How does a nanobody grip a surface where hydrophobic side chains lie among charged groups and exposed backbone? The site on this bacterial BrnT family toxin combines helices, strands and loops, so a binder must fit an uneven shape while repaying any polar group that it takes out of water.

Target sequence: MTVKKLIWDGWNIEHIARHNVTKDEVEELCTYQPIVEKGYGGRIRLIGPTNSGRMLGIVLAPKSDKIYYVVTARPASRKERKAYEQKNTKI

Starting nanobody: DVQLVESGGGLVQPGGSLRLSCAYSGSIYRIYRMDWYRQAPGKERELVAGISYSILTGADSTNYADSVKGRFTISRDSAKNTVYLQMNSLKPEDTAVYYCNAKGVSRGTVYRYWGQGTQVTVSS

The two are predicted to dock like this:
């Protein structure tokens, strides 16, 4: 699955900042082999590490083909970290 | 855990080429990034090149130290559990021990793994 572009605005940048997450961390995560889980209503979740090794869970809403709005981003839950680890993926 | 074995080092003349390999095993851990580092005598270990996968492009994401950009290429073959460093147009200043480094996740924690290194010597 490919995410061509993430959509950012002042609202979602400030929203994720409340969880101590930056736009740059979310963008980094996309380049560090995250797992993708499909959600209800076309939403998807990204789970993975940032450059510093911080594990995040990201919720995306579709906007158009391969273009997604960042709904929220926060430190990964225990369940999300387990899901990431159980994926048998290697570089 | 994860074991990394570097190979392909050796002695080469300036302007020559070498291809380093990093074979990894222990596939029970999710590896999400592989890097090459190098350490010259009396100097600190430095990042040379790194590779991971980007969902933004659907392809590998690579980065390089400025000193090697355009001369070195990192690549991977997941079927062989191997990452490569193609080194072209080698210079005496590329002389160093080259180390493979892997970042993986185990039990929700990020771990780093290092190989033992392979010597590259560029000399007339």
């Amino acid at each position: 699955m490919t995410v061509k572009k993430l959509i950012w605005d002042g609202w979602n940048i400030e929203h994720i900042a409340r969880h101590n997450v930056t736009k740059d961390e979310v963008e980094e995560l996309c380049t560090y082999q995250p797992i993708v889980e499909k959600g209800y209503g076309g939403r998807i979740r990204l789970i993975g590490p940032t450059n510093s090794g911080r594990m995040l869970g990201i919720v995306l809403a579709p906007k158009s083909d391969k273009i997604y709005y960042v709904v929220t981003a926060r430190p990964a839950s225990r369940k999300e970290r387990k899901a990431y680890e159980q994926k048998n993926t290697k570089i | 855990d994860v074991q990394l074995v570097e190979s392909g080092g050796g002695l080469v003349q300036p302007g020559g080429s070498l291809r380093l390999s990093c074979a990894y095993s222990g596939s029970i851990y999710r590896i999400y990034r592989m890097d090459w580092y190098r350490q010259a005598p009396g100097k600190e270990r430095e990042l040379v090149a790194g590779i991971s996968y980007s969902i933004l492009t659907g392809a590998d994401s690579t980065n390089y130290a400025d000193s090697v950009k355009g001369r070195f290429t990192i690549s991977r073959d997941s079927a062989k559990n191997t990452v490569y460093l193609q080194m072209n147009s080698l210079k005496p200043e590329d002389t160093a021990v080259y180390y493979c480094n892997a970042k993986g996740v185990s039990r929700g924690t990020v771990y780093r793994y290092w190989g033992q290194g392979t010597q590259v010597t560029v000399s007339s």

Numbering is sequential along each chain, with no antibody scheme. However plausible, the structures and binding effects here are predicted, not measured. Each mutant is made from, and compared with, the baseline, meaning the best design so far.

## Mutant 1: Y53R

Q: What does Y53R do by exchanging an aromatic ring in CDR2 for a positive charge?

A: It is predicted to weaken binding greatly. Binder Tyr53 rests against target Gln33, and their backbones share a hydrogen bond. The mutant has no reliable pose, so one can only infer that flexible arginine replaces the ring's packing poorly.

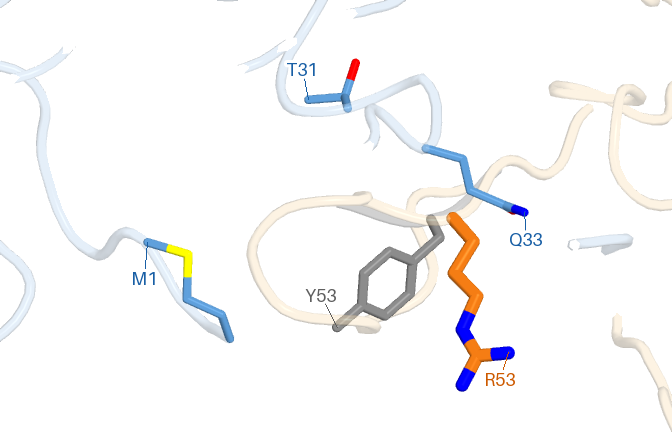
Y53R overlaid on the baseline pose, with the old side chain gray, the new one orange, and target Met1, Thr31 and Gln33 blue. Each close-up shows one of several predicted models, with close polar atoms joined by dashes; a bond that most other predictions lack is treated as absent in the text.

## Mutant 2: T57G

Q: How does T57G, which removes a CDR2 side chain, fare?

A: It ranks far lower. Binder Thr57 only grazes target Thr2, and the mutant cannot be placed with confidence, so contacts explain little. Glycine may make the loop too flexible.

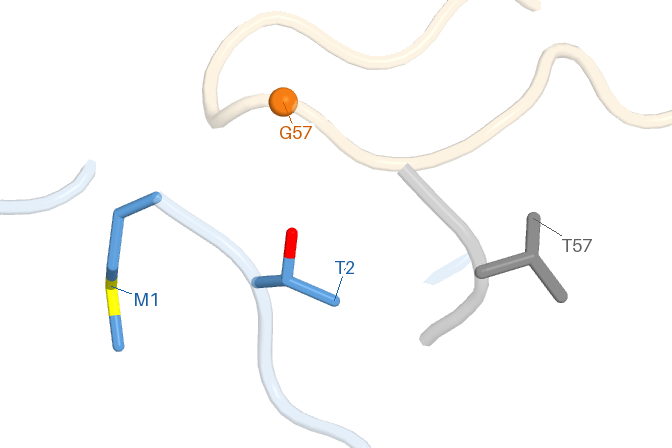
T57G overlaid on the baseline pose, near target Met1 and Thr2.

## Mutant 3: Y53T

Q: Y53T keeps a hydroxyl but drops the ring. What follows?

A: A predicted loss, though smaller than with arginine. No dependable pose shows whether the contacts with target Gln33 survive. A hydroxyl on a short side chain seems an inadequate substitute for tyrosine.

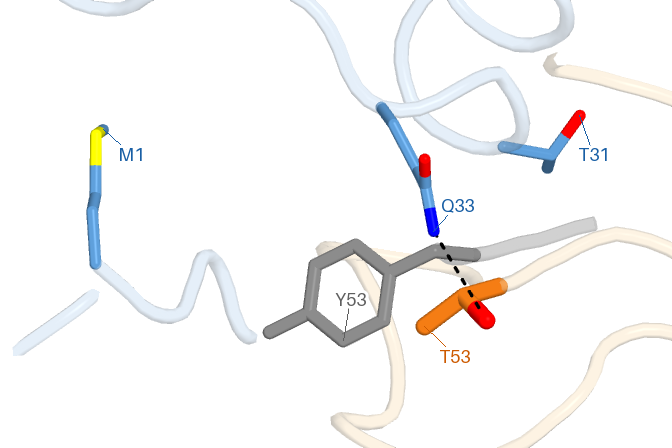
Y53T beside target Met1, Thr31 and Gln33.

## Mutant 4: L56W

Q: What happens when L56W enlarges a hydrophobic residue in CDR2?

A: Predicted binding diminishes sharply. Binder Leu56 nestles against target Val3 and Cys30, whereas the tryptophan mutant finds no convincing fit. The rigid indole is probably too bulky for this patch.

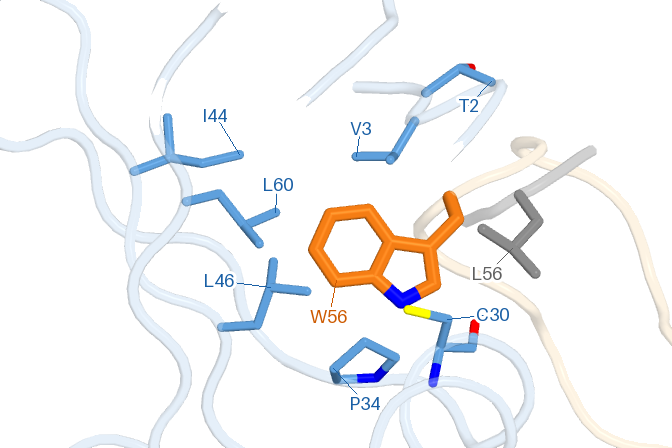
L56W overlaid on the baseline pose, with target Val3, Cys30, Pro34 and Leu46.

## Mutant 5: I31S

Q: What is the effect of I31S, a small polar replacement in CDR1?

A: A large predicted loss. Binder Ile31 pairs its backbone with that of the target's last residue, Ile91, and the mutant's placement is uncertain. Serine has the same backbone groups, so the hydrophobic side chain may be what holds them in position.

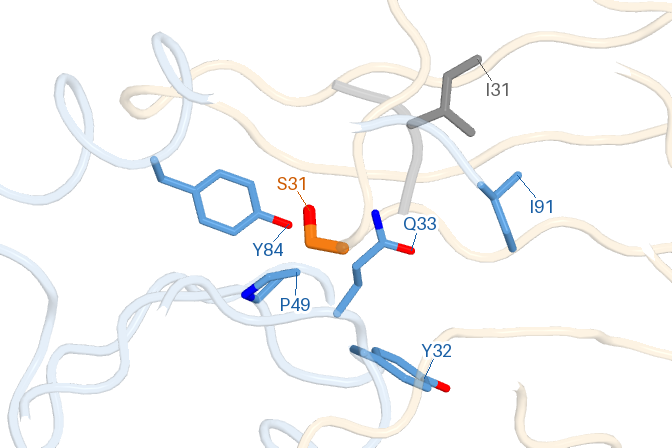
I31S overlaid on the baseline pose, with target Gln33, Tyr84 and Ile91.

## Mutant 6: CDR1 and CDR2

Q: How does S27H in CDR1 combine with I51V, Y53A and I55M in CDR2?

A: The mutant ranks far lower, with no trustworthy pose. In the baseline, binder Ser27 has no lasting contact and Ile51 only brushes target Ile91. Binder Ile55, however, sits against target Val3, Cys30, Pro34 and Leu46, pairing its backbone with those of Val3 and Cys30. Reshaping it while removing the Tyr53 ring is a plausible cause, though no mutation is isolated.

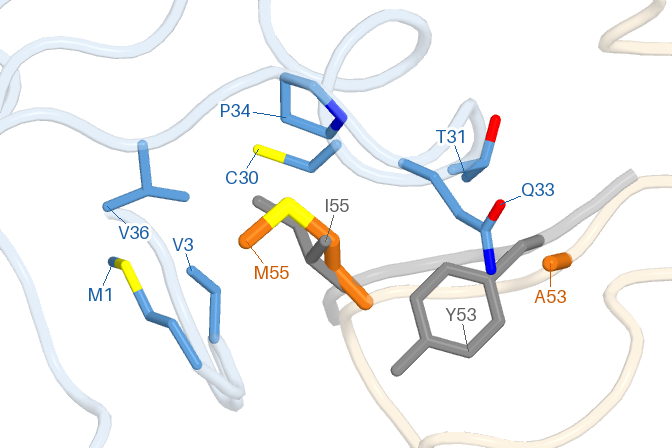
I55M and Y53A with target Val3, Cys30, Gln33 and Pro34.

## Mutant 7: Across the CDRs

Q: What comes of making Y32Q, R33Y, Y53R and K103R together?

A: Binding is predicted to weaken severely. Binder Tyr32 lies against target Tyr32 and Pro49, binder Arg33 meets the same target tyrosine, and Lys103 in CDR3 just reaches target Asn51. The new contacts cannot be modelled reliably. Y53R was very costly alone, so this says little about its companions.

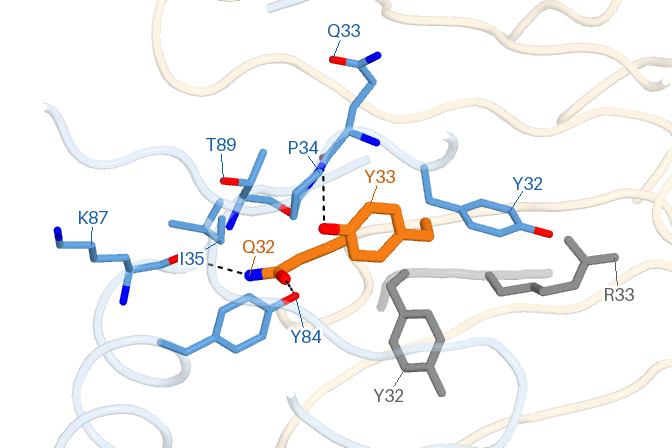
Y32Q and R33Y near target Tyr32, Gln33 and Tyr84.

## Mutant 8: A stretch of CDR3

Q: Where do S106R, R107G, T109E and V110T leave the design?

A: They are predicted to boost binding greatly, and all four enter the baseline. Binder Glu109 forms a salt bridge with target Arg81, where Thr109 had no steady partner. Binder Thr110 keeps valine's contact with target Gly53, adds packing against Met55, and hydrogen-bonds to the Gly53 backbone. Threonine resembles valine in shape, but its hydroxyl can satisfy an exposed peptide group.

Binder residue 106 still skims target Glu85, and residue 107 keeps its backbone hydrogen bond to it. Elsewhere, the backbone of binder Ile31 gains a bond to target Gln33. Positions 109 and 110 offer plausible explanations, but the credit belongs to the set.

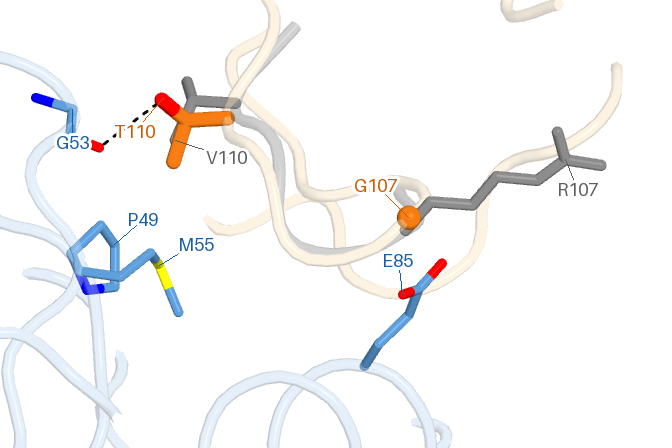
V110T and R107G with target Pro49, Gly53, Met55 and Glu85.

## Mutant 9: Y53N

Q: How does an amide serve in place of the CDR2 ring, in Y53N?

A: It ranks lower. Binder Asn53 retains both the backbone pairing and the packing with target Gln33, and binder Leu56 even gains contact with target Thr31. The contacts do not explain the drop, although tyrosine's broad face may support the loop better than arginine, threonine or asparagine can.

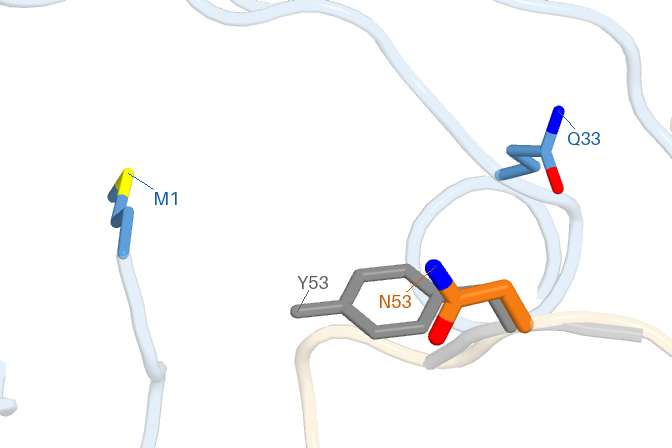
Y53N beside target Met1 and Gln33.

## Mutant 10: G108W

Q: G108W puts an indole on a CDR3 glycine. With what result?

A: A steep predicted loss. The backbone of binder Gly108 hydrogen-bonds to target Arg81 and Glu85, and with tryptophan no clear pose emerges. So close an approach to the helix may leave little room for a side chain.

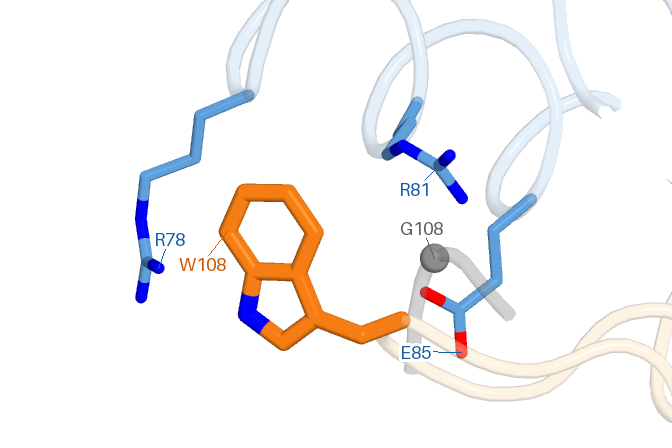
G108W with target Arg78, Arg81 and Glu85.

## Mutant 11: G108Y

Q: What does G108Y do with a smaller ring at that position?

A: It is predicted to diminish binding greatly. Binder Tyr108 leans on target Arg81 and Lys82 and keeps the backbone bond to Arg81, but loses the one to Glu85. The Glu109 salt bridge disappears too, as do the contacts of binder Ile31 and Tyr32 with target Gln33. Accommodating the ring appears to disturb the wider interface.

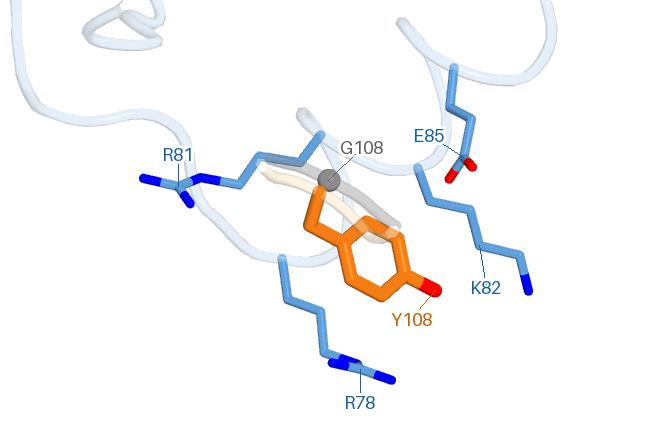
G108Y with target Arg81, Lys82 and Glu85.

## Mutant 12: V105R

Q: What if V105R adds a positive charge to CDR3?

A: The mutant ranks much lower. Binder Val105 tucks against target Tyr84 and Glu85. Arginine could in principle pair with that glutamate, but no credible pose results, suggesting that a compact nonpolar group fits better.

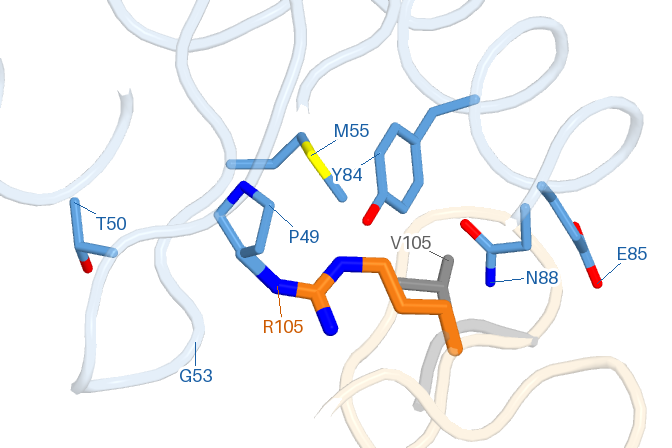
V105R among target Pro49, Met55, Tyr84 and Glu85.

## Mutant 13: L56E

Q: How does CDR2 take the negative charge of L56E?

A: Predicted binding falls heavily, and the mutant's position is unresolved. A carboxylate replacing leucine against target Val3 and Cys30 would shed water with little compensation. Together with L56W, this suggests that both size and polarity matter here.

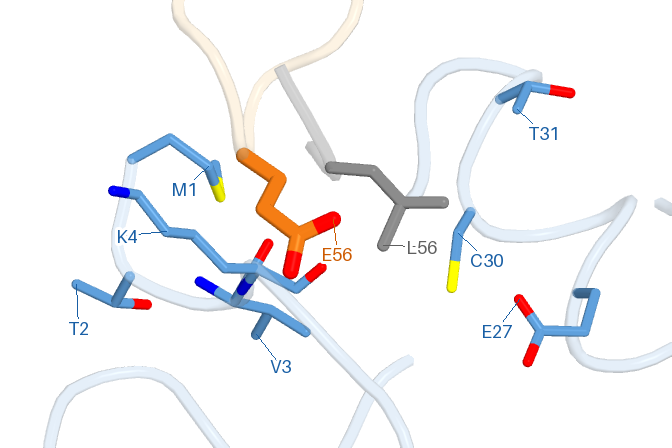
L56E overlaid on the baseline pose, with target Val3, Glu27 and Cys30.

## Mutant 14: K103R

Q: What does the charge-preserving K103R in CDR3 do alone?

A: It is predicted to strengthen binding and joins the baseline. Binder Lys103 has no persistent contact at this stage, whereas Arg103 hydrogen-bonds to both the backbone and the side chain of target Asn51. The guanidinium's reach and multiple donors probably allow this. In mutant 7, any such benefit was presumably masked.

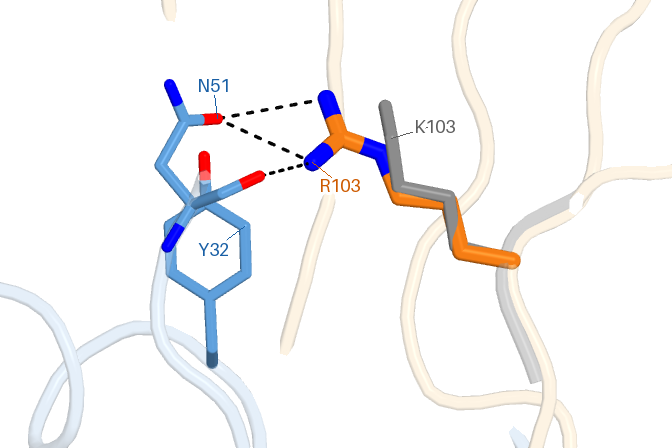
K103R with target Tyr32 and Asn51.

## Mutant 15: I31T

Q: I31T keeps isoleucine's branching but introduces a hydroxyl. How does it rank?

A: Far lower. Binder Ile31 makes backbone hydrogen bonds to target Gln33 and Ile91 and packs against the latter, while the mutant has no settled pose. As with serine, lost hydrophobic bulk is a likely cause.

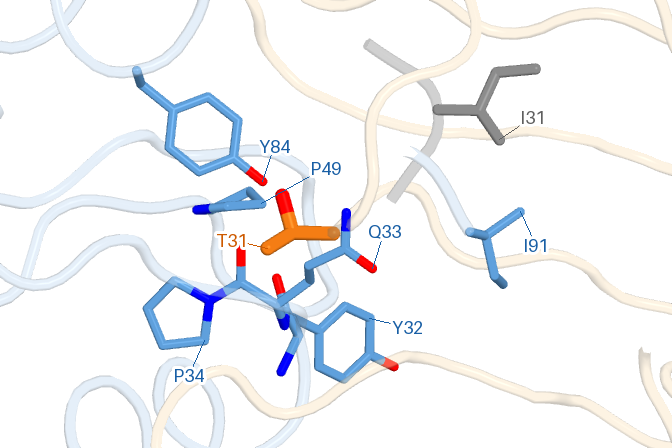
I31T overlaid on the baseline pose, with target Gln33, Tyr84 and Ile91.

## Mutant 16: Three loops together

Q: What is the joint effect of Y32L, I51A, I55T and G108K?

A: A large predicted loss, with no reliable structure. The binder gives up the ring facing target Tyr32, Gln33 and Pro49 and shortens a residue near target Ile91. It also brings a hydroxyl to the hydrophobic patch around target Leu46, and a long side chain to the close approach at Glu85. Any of these could contribute.

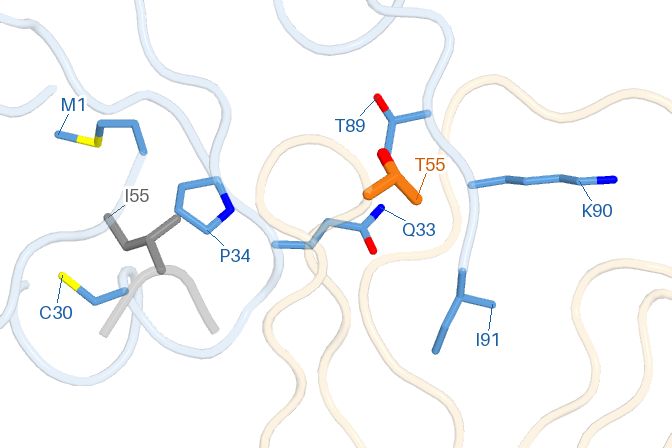
I55T overlaid on the baseline pose, with target Cys30, Gln33 and Pro34.

## Mutant 17: CDR1 and CDR3

Q: How do Y32F, M34R, R106K and G107A compare with the baseline?

A: Predicted binding is essentially unchanged, and they are not carried forward. Binder Phe32 keeps the packing against target Tyr32, Gln33 and Pro49, suggesting that the hydroxyl is dispensable. Binder Lys106 still grazes target Glu85, and Ala107 preserves the backbone bond to it. Binder Arg34 has less contact with target Ile91 than methionine did. Small opposing effects could be cancelling.

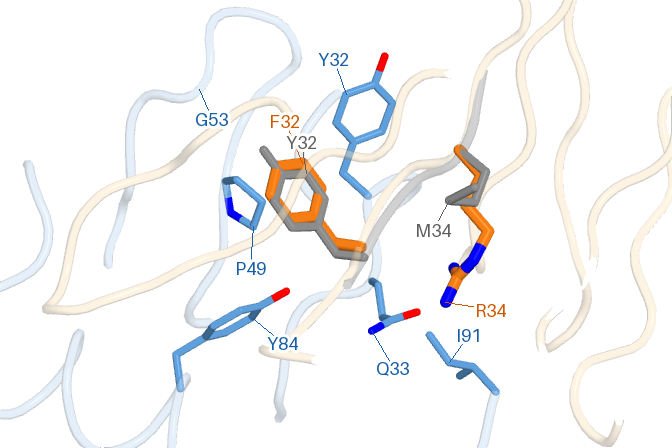
Y32F and M34R with target Tyr32, Gln33, Pro49 and Ile91.

## Mutant 18: I28T

Q: What follows when I28T makes a CDR1 residue more polar?

A: A predicted gain, so it enters the baseline. Binder Ile28 has no stable contact, and Thr28 merely brushes target Lys90. Meanwhile, binder Ile31 and Ile55 lose their backbone bonds to target Gln33 and Val3, respectively. The contacts do not account for the gain; threonine may simply suit a position at the rim.

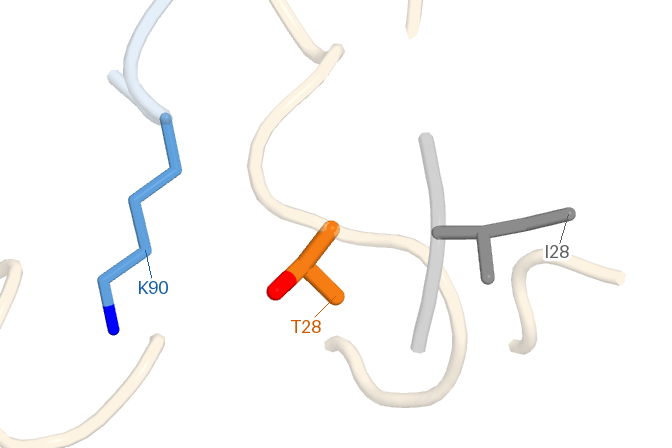
I28T near target Lys90, with the old binder overlaid on the new pose.

## Mutant 19: Two loops together

Q: How does the design respond to I31Y, Y53L, S54N and L56I?

A: It ranks much lower. CDR2 keeps its contacts: Leu53 with target Gln33, Asn54 with target Thr31, and Ile56 with target Val3 and Cys30, now joined by Lys4. Binder Tyr31, however, loses the backbone pairing with target Ile91 and makes only glancing contacts. That fits the earlier sensitivity of position 31, although the other mutations may share the blame.

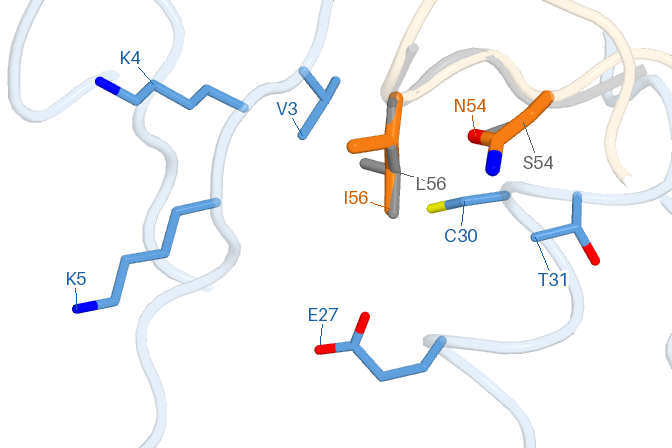
L56I and S54N with target Val3, Lys4, Cys30 and Thr31.

## What the predictions favor

The best design is mutant 18, which carries I28T, K103R, S106R, R107G, T109E and V110T. It ranks far higher than the start, and its interface is modelled with confidence.

Final nanobody: DVQLVESGGGLVQPGGSLRLSCAYSGSTYRIYRMDWYRQAPGKERELVAGISYSILTGADSTNYADSVKGRFTISRDSAKNTVYLQMNSLKPEDTAVYYCNARGVRGGETYRYWGQGTQVTVSS

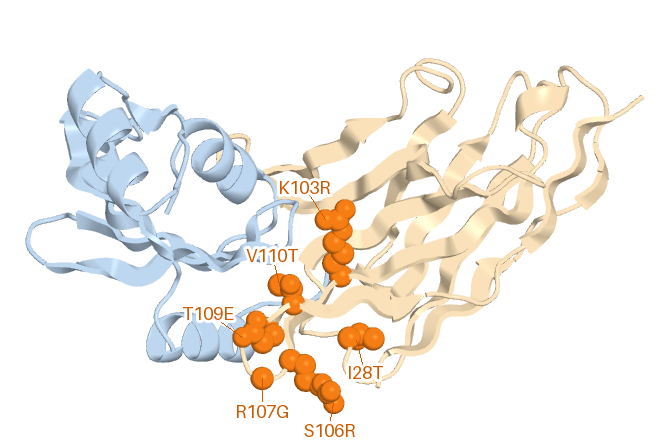
The final complex, with the target pale blue, the binder pale orange and side chains that differ from the start as orange spheres.

In CDR2, the predictions favor medium-sized aliphatic residues, Ile55 and Leu56, against the patch around target Val3 and Cys30, with Tyr53 beside target Gln33. In CDR1, they favor Ile31 at target Ile91, whose backbone is also held by framework Tyr24, Arg76 and Ser78. An aromatic ring at binder position 32 covers target Tyr32 and Pro49, and threonine is preferred to isoleucine at 28.

In CDR3, they favor compact Val105 and Gly108 against the helix bearing target Glu85, and hydrogen-bonding side chains toward the target's loop: Arg103 for Asn51 and, as part of a combined change, Thr110 for Gly53. The Glu109 salt bridge is absent from the final model's contacts, so its importance is uncertain.

The predictions disfavor bulk at binder position 108, arginine at 105, tryptophan or glutamate at 56, small polar residues at 31, glycine at 57 and removal of the ring at 53.